Redesigning a minibinder against a bacterial nucleotidyltransferase domain

Our target is a bacterial nucleotidyltransferase domain-containing protein.

Here is its sequence: MIPTEDIQAICEWAQRYDLYSVYLFGSSLEELDDSNDIDIGVEGIPRSTFFELTGKLDWVLSKPVDVVDLDSNNPFAMVVRKYGRQIYGRVRGIS

And here is the starting minibinder: NLSEGELSEIERRLRRLYREMLPIRERQRRFARRLLARIEAEGRGSVDEDEADREADRFQSRQNDIGEEILRVHTPFAAEEDKAEVRYVLRQ

Structure prediction before any mutation:
């Protein structure tokens, strides 16, 4: 389970970088707290700032963070968007 | 239609693929830390944009390869429009 303070920090930085969305995935979604990493996927981030955001989050979060760029629309990104928990941004529309 | 044995095999393969992704993510995290430290010490003009682009491409290419394998393992579960349903990669 991810600490509330970490979720809040992720959302604050998402707003500063004007991200479209952020998803939580991986073992961070489970009640097991023995994961060493926080796993998030992000949409709407320019490539030039992706690594800067990753570095900022790694500095402020309580655990190491892995950030995945979801804009590529590859199969892994599709899985994260479908099964991950959206913690920031607009709720995906249902057509 | 999946037996308990087939579900266990799928779980093992997905755990292996997820583990293969971890060193790729760790490499990107180390690169990001170095890049941020450089920006803070020397300013944004110190960023080698071509290097950053190459690193992003490497990560994305590897993520595509692993994602393709995840889809092959989950083809029986995939909705036709999404092609993937990796419930236990995200929840287990």
């Amino acid at each position: 389970m991810i600490p509330t303070e970490d979720i809040q920090a992720i959302c604050e930085w998402a707003q500063r970088y004007d991200l479209y969305s952020v998803y939580l995935f991986g073992s961070s979604l489970e009640e097991l707290d023995d994961s060493n990493d926080i796993d998030i996927g992000v949409e709407g981030i320019p490539r030039s700032t992706f690594f800067e955001l990753t570095g900022k989050l790694d500095w402020v979060l309580s655990k190491p963070v892995d950030v995945v760029d979801l804009d590529s629309n590859n199969p892994f990104a599709m899985v994260v968007r479908k099964y991950g928990r959206q913690i920031y941004g607009r709720v995906r529309g249902i057509s | 239609n999946l037996s308990e044995g087939e579900l266990s095999e799928i779980e093992r393969r997905l755990r292996r693929l997820y583990r293969e992704m971890l060193p790729i993510r760790e490499r990107q995290r180390r690169f990001a830390r170095r890049l941020l430290a450089r920006i803070e010490a020397e300013g944004r003009g110190s960023v080698d944009e071509d290097e950053a682009d190459r690193e992003a491409d490497r990560f994305q290419s590897r993520q595509n390869d692993i994602g393709e394998e995840i889809l092959r393992v989950h083809t029986p579960f995939a909705a036709e429009e999404d092609k993937a349903e990796v419930r236990y990669v995200l929840r287990q």

Nothing is measured in a lab: every structure and every outcome is a computed prediction.

We begin with A52W and D82Q. This form of the binder is predicted to grip the target less tightly than the parent, meaning the best design so far. Ala52, on the binder's second helix, rests against target Phe51, while loop residue Asp82 has no steady partner. The variant cannot be placed with confidence. Perhaps tryptophan is too large for the space, though we cannot separate the replacements. We keep the parent.

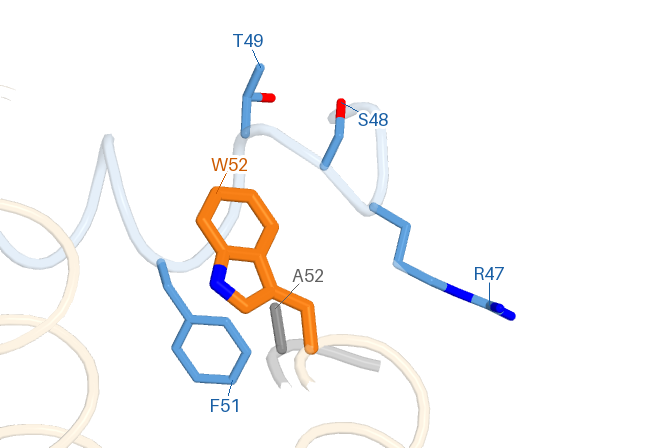
A52W beside target Arg47, Ser48 and Phe51, with the old side chain gray, the new one orange and target residues blue. Each close-up shows one of several predicted models, with close polar atoms joined by dashes; the text goes by what most predictions agree on, which may be fewer bonds.

With A56D and Q92N in place, the binder is expected to underperform the parent. Ala56, one turn further along, lies against target Arg47 and Phe51; Gln92 makes no lasting contact. No reliable complex emerges, and a plausible reason is the cost of burying a carboxylate against an aromatic ring. We drop both.

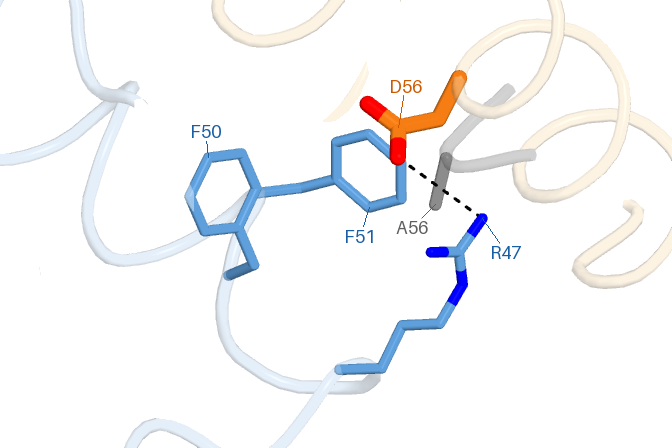
A56D with target Arg47, Phe50 and Phe51.

The predicted affinity conferred by L35M and G67W roughly equals the parent's. On the first helix, methionine takes over leucine's contact with target Phe51. On the second, tryptophan leans on target Phe76, which glycine only grazed. But the binder shifts, parting its Phe59 from target Val68 and its Gln63 from Phe76. Gains and losses may cancel, and the parent stays.

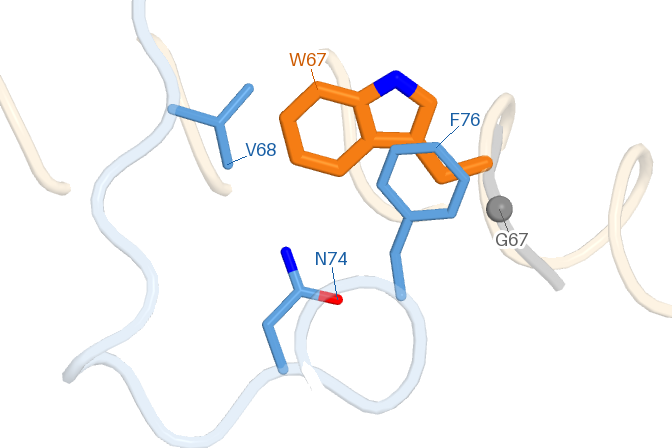
G67W near target Val68, Asn74 and Phe76, with the old binder laid onto the new pose.

Next, the A32G, E68L form grips about as tightly as the parent in the prediction. Glycine gives up the packing of Ala32's methyl group on target Phe51 and Thr54. Meanwhile Leu68, on the second helix, settles against target Pro75, which glutamate hardly reached. The binder moves, its Gln28 finding the backbone of target Val67 and its third helix meeting target Met78. It looks like an even trade, and neither replacement is kept.

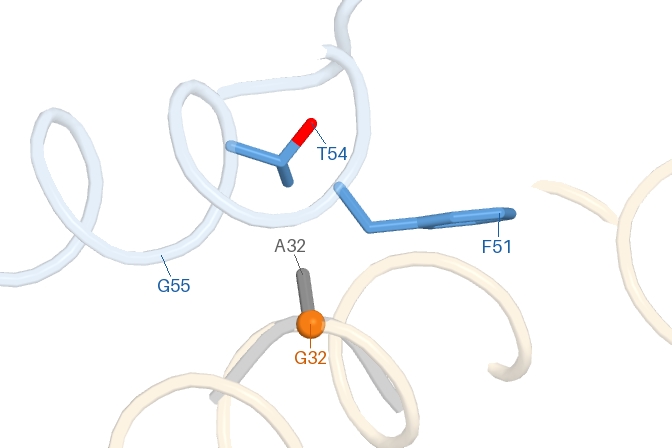
A32G with target Phe51, Thr54 and Gly55.

With R25K, E55M and V86L in place, the binder is computed to roughly match the parent. On the first helix, Lys25 still touches target Asp66 but lacks arginine's salt bridge to Asp39. Met55 only brushes target Phe51, where glutamate packed, while third-helix Leu86 gains target Val79. Other contacts rearrange as the binder shifts, and we stay with the parent.

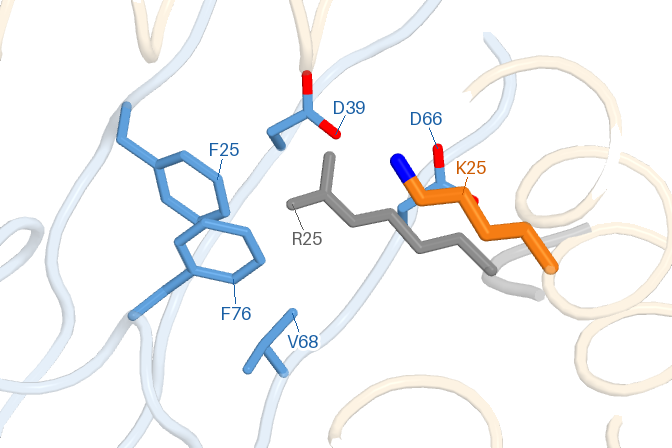
R25K with target Asp39, Asp66 and Val68.

The modelled affinity conferred by Y18F and E55D trails the parent's. Phenylalanine lacks the hydroxyl of first-helix Tyr18, which hydrogen-bonds to target Asp39, and aspartate shortens a side chain that lies on target Phe51. Either could matter, but there is no trustworthy complex to inspect. Both are set aside.

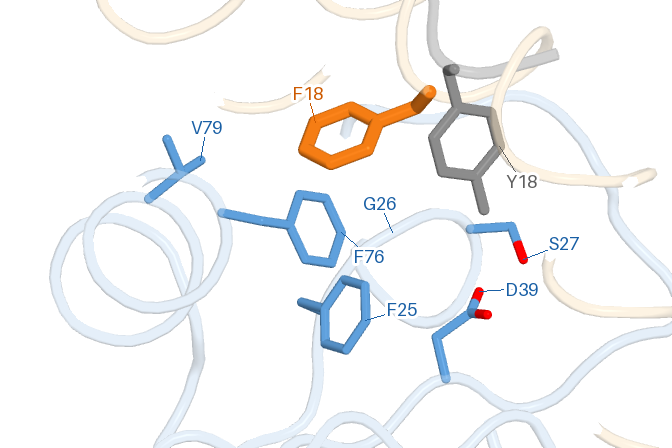
Y18F with target Phe25, Asp39 and Phe76.

The R29S, R44G form is predicted to hold the target less tightly. In the parent, first-helix Arg29 pairs with target Asp37 and Asp66, and loop residue Arg44 with target Glu52. Serine and glycine cannot form salt bridges, and the variant's position becomes uncertain. This suggests that the target's acidic groups want positive partners, and the arginines stay.

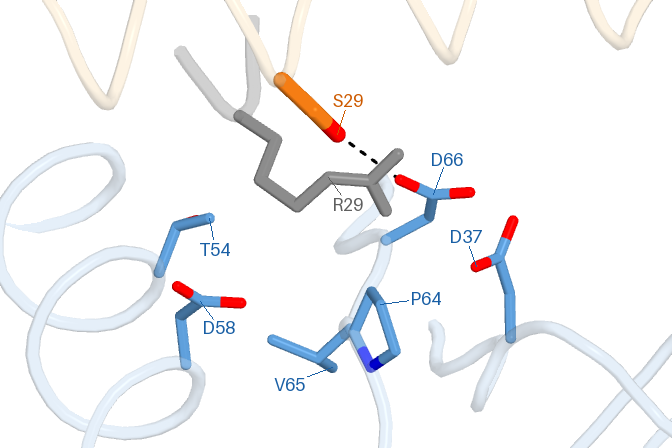
R29S with target Asp37, Pro64 and Asp66.

With R29E, L36D and F59I in place, the binder is expected to underperform the parent. Glutamate puts a negative charge where Arg29 faced the target's aspartates. Asp36 puts another where leucine covered target Gly55 and Lys56, and Ile59 removes the ring that met target Val68. Repulsion and lost packing are both plausible, though no convincing arrangement is found. None is kept.

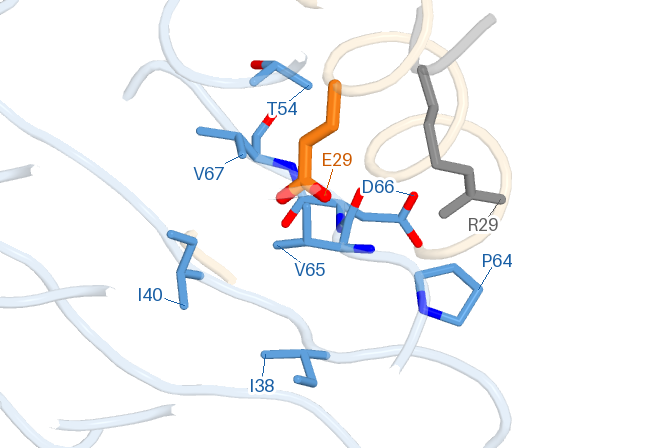
R29E near target Pro64 and Asp66, with the variant laid onto the earlier design's pose.

The predicted affinity conferred by L35Y and N64L exceeds the parent's. Tyr35 lies on target Phe51, as leucine did. On the second helix, Leu64 gives up asparagine's hydrogen bond to target Asn74 but packs against both Asn74 and Phe76, a natural job for a nonpolar side chain. The binder also shifts: some contacts go, including Phe59 on target Val68, while binder Gln28 and Ala56 reach target Phe50, and Gln28 bonds to the backbone of target Val67. A better fit around the aromatic rings may explain the gain. The pair shares the credit, and this becomes our parent.

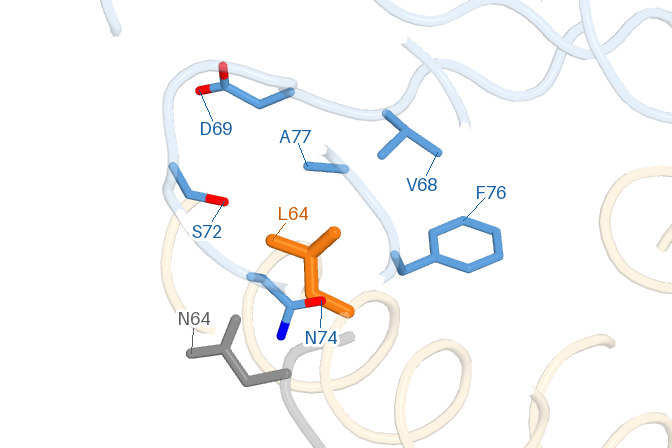
N64L with target Asn74, Phe76 and Ala77.

The Q28W, E55V form is modelled as gripping less tightly than this new parent. Tryptophan replaces the amide that sits by target Phe50 and bonds to the Val67 backbone, and short, branched valine replaces the glutamate on target Phe51. With no dependable placement, we can only suspect crowding or the missing bond. We discard both.

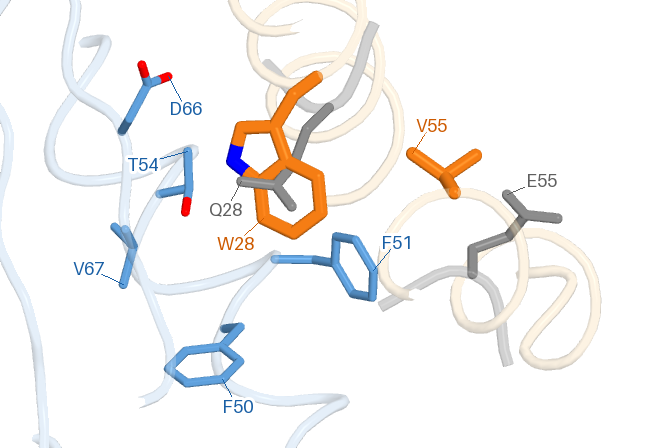
Q28W and E55V with target Phe50, Phe51 and Val67.

With Q28F, L64N and G67V in place, the binder is predicted to fall far below the parent. Phenylalanine's ring cannot make Gln28's hydrogen bond, Asn64 undoes the leucine that reached target Phe76, and Val67 adds bulk where glycine skimmed that same ring. The complex is unresolved, so the blame is too. The parent stands.

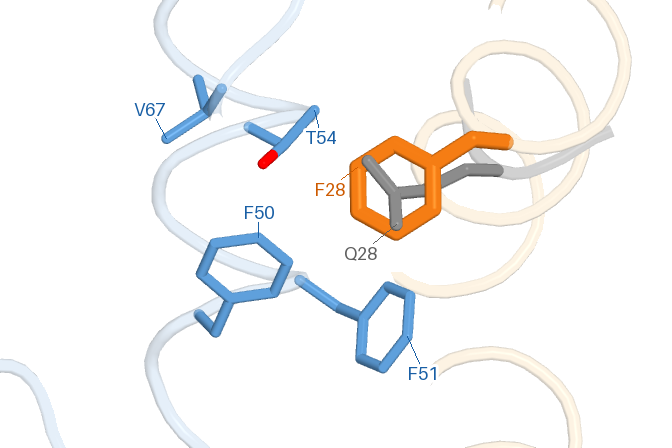
Q28F with target Phe50, Phe51, Thr54 and Val67.

The computed affinity conferred by E40P and R44V trails the parent's by a wide margin. Binder Glu40 pairs with target Lys56, and binder Arg44 with target Glu52. Both charges disappear, and proline may also disturb the first helix, since it has no backbone amide hydrogen. The variant finds no clear seat on the target and is dropped.

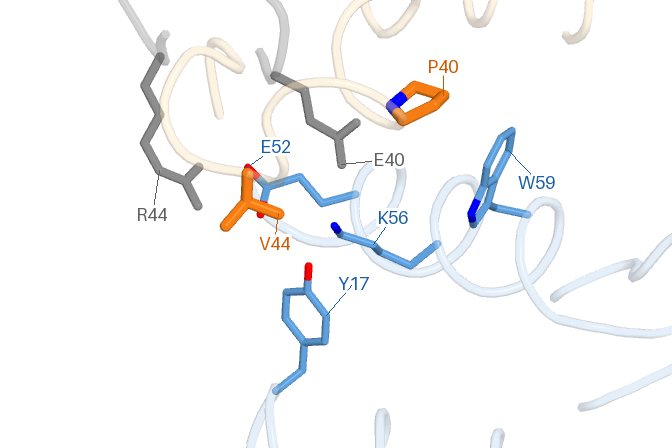
R44V and E40P near target Glu52, Lys56 and Trp59, with the variant laid onto the earlier design's pose.

In the next round, the Q60R, R91H form is expected to grip less tightly. Gln60, on the second helix, nestles against target Phe50, Val68 and Asp69 and hydrogen-bonds to the backbone of Val67 and Asp69. Arginine gains a salt bridge to Asp69, but loses the backbone bonds and brings its charge close to target Arg47. Binder Ala56 also leaves Phe50. Position 91 goes from marginal contact to nothing steady, so position 60 is the likelier cause. We keep neither.

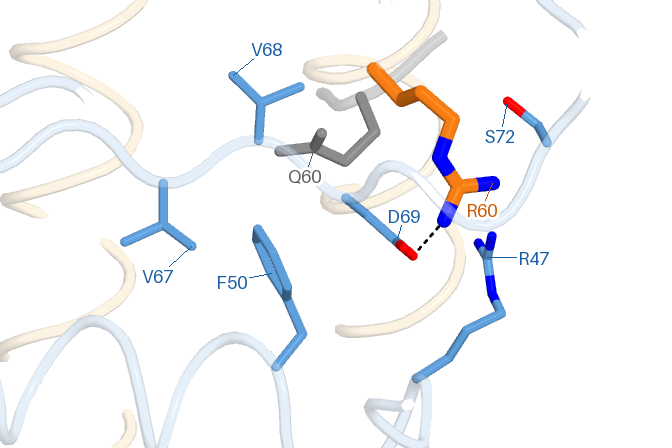
Q60R with target Arg47, Phe50, Val67 and Asp69.

With Q28H and R44E in place, the binder greatly underperforms the parent in the prediction. Histidine is polar, but its ring may not reproduce glutamine's reach to the backbone of target Val67. Glu44 sets a like charge where arginine paired with target Glu52. These are inferences, since the variant's binding geometry is uncertain, and the parent remains.

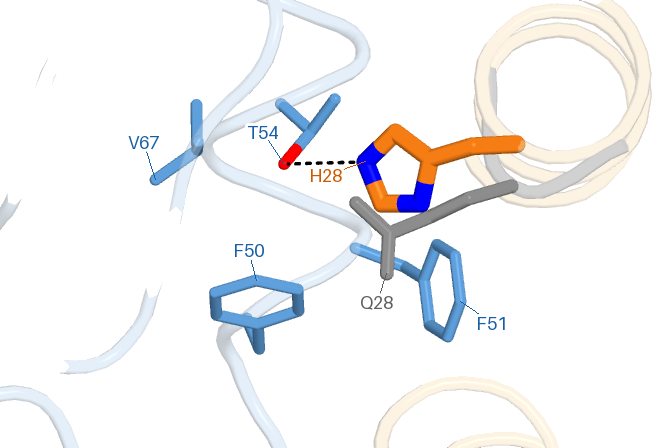
Q28H with target Phe50, Phe51 and Val67.

The predicted affinity conferred by D53A and L71V far exceeds the parent's. Both replacements trim the second helix. Ala53 still touches target Arg47 but loses aspartate's hydrogen bond to the Ser48 backbone. Val71 meets target Pro75, Phe76 and Val79, just as leucine did. Nearby, binder Asp57 gains packing on Arg47, and binder Ala52 leaves target Phe51. These modest changes do not explain so large a gain. Both replacements pass into the new parent.

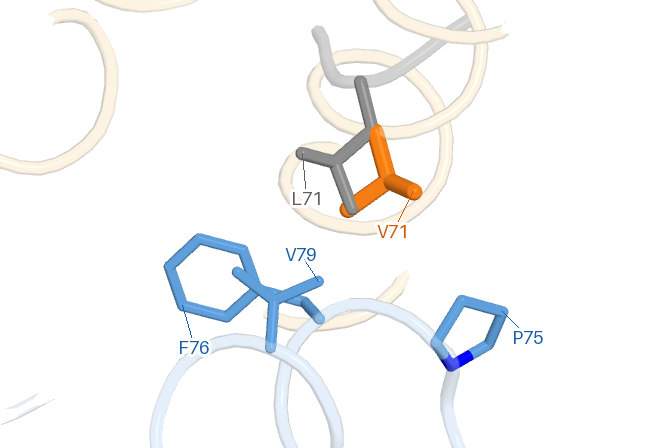
L71V with target Pro75, Phe76 and Val79.

The Q28F, E49R, E68D form is computed to grip far less tightly. Phe28 packs against target Phe50, Phe51 and Thr54, Arg49 gains a hydrogen bond to target Ser48, and Asp68 adds bonds to target Asn74 and the Phe76 backbone. Yet Gln28's bond to target Val67 is gone, and binder Leu64 loses its backbone bond to Asn74 and its contact with Phe76. Apparently the new contacts are poor substitutes for the old. Nothing carries forward.

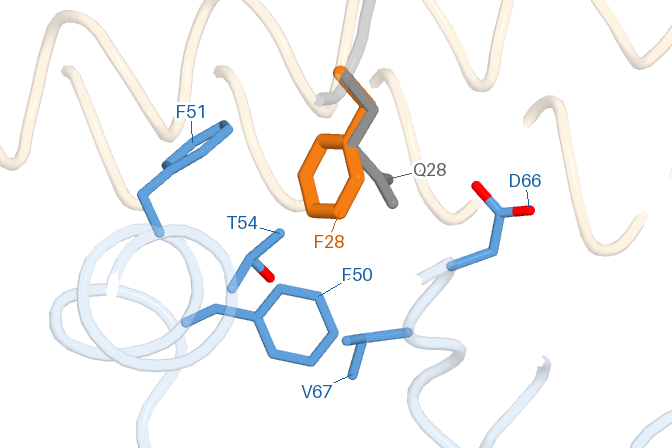
Q28F with target Phe50, Phe51, Thr54 and Val67.

With L36H, A53I and L64I in place, the binder is predicted to do far worse than the parent. His36 keeps leucine's target neighbours, Gly55, Lys56 and Trp59, but is more polar. Ile53 extends beyond target Arg47 to Ser48. Ile64 trades target Phe76 for Pro75 and loses the backbone bond to Asn74. Binder Ala56 and Gln60 both come off target Phe50, so the branched isoleucines may be unseating the second helix. We retain the parent.

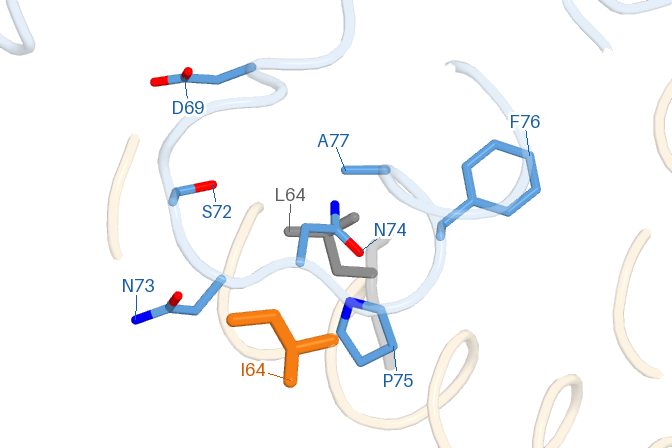
L64I with target Asn74, Pro75 and Phe76.

The modelled affinity conferred by Y18H, R25K and F31Y exceeds the parent's. All lie on the first helix. By now Tyr18 has no steady contact, and histidine makes none either. Lys25 keeps the salt bridge to target Asp39 and still touches Asp66, though without arginine's salt bridge there. Tyr31 rests on target Phe51, as phenylalanine did. The contacts offer no clear reason for the improvement, and all three are kept.

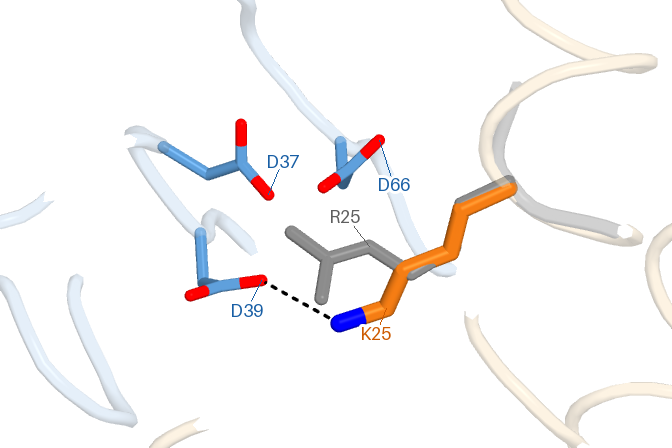
R25K with target Asp37, Asp39 and Asp66.

That gives us the best design overall, predicted to bind far better than the start. It carries Y18H, R25K, F31Y, L35Y, D53A, N64L and L71V.

Here is its sequence: NLSEGELSEIERRLRRLHREMLPIKERQRRYARRYLARIEAEGRGSVDEDEAAREADRFQSRQLDIGEEIVRVHTPFAAEEDKAEVRYVLRQ

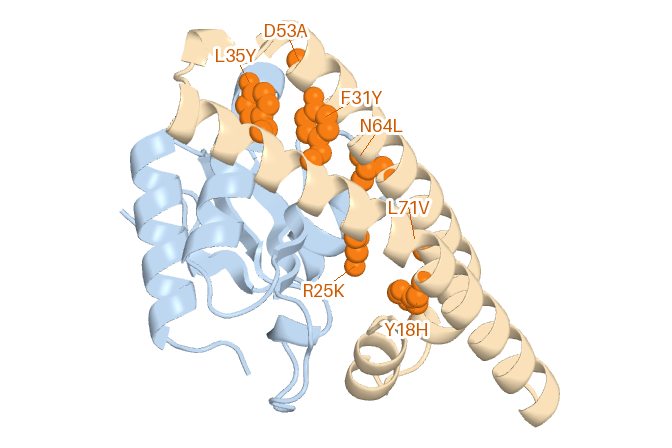
The whole final complex, with the target pale blue, the binder pale orange and side chains that differ from the start as orange spheres.

So what does this target want? Replacements always come in groups here, so lessons about single positions are inferences. The predictions favor surrounding target Phe50 and Phe51 with aromatic side chains at binder positions 31, 35 and 59 and small ones at 32 and 56. They favor glutamine at 28 and 60, bonding to the target's exposed strand backbone at Val67 and Asp69. They also favor nonpolar side chains of the appropriate shape: Leu64 and Val71 around target Phe76, Leu36 by target Gly55 and Trp59, and Ala53 by target Arg47.

Around that core, the predictions favor complementary charges: positive at binder positions 25, 29, 33 and 44, facing the target's acidic residues, and negative at 40 and 57, facing target Lys56 and Arg47. They argue against rings at 28, arginine at 60, bulk at 52 or 53, aspartate at 36 or 56, proline at 40, isoleucine at 64, and removing or reversing the charge at 29 or 44.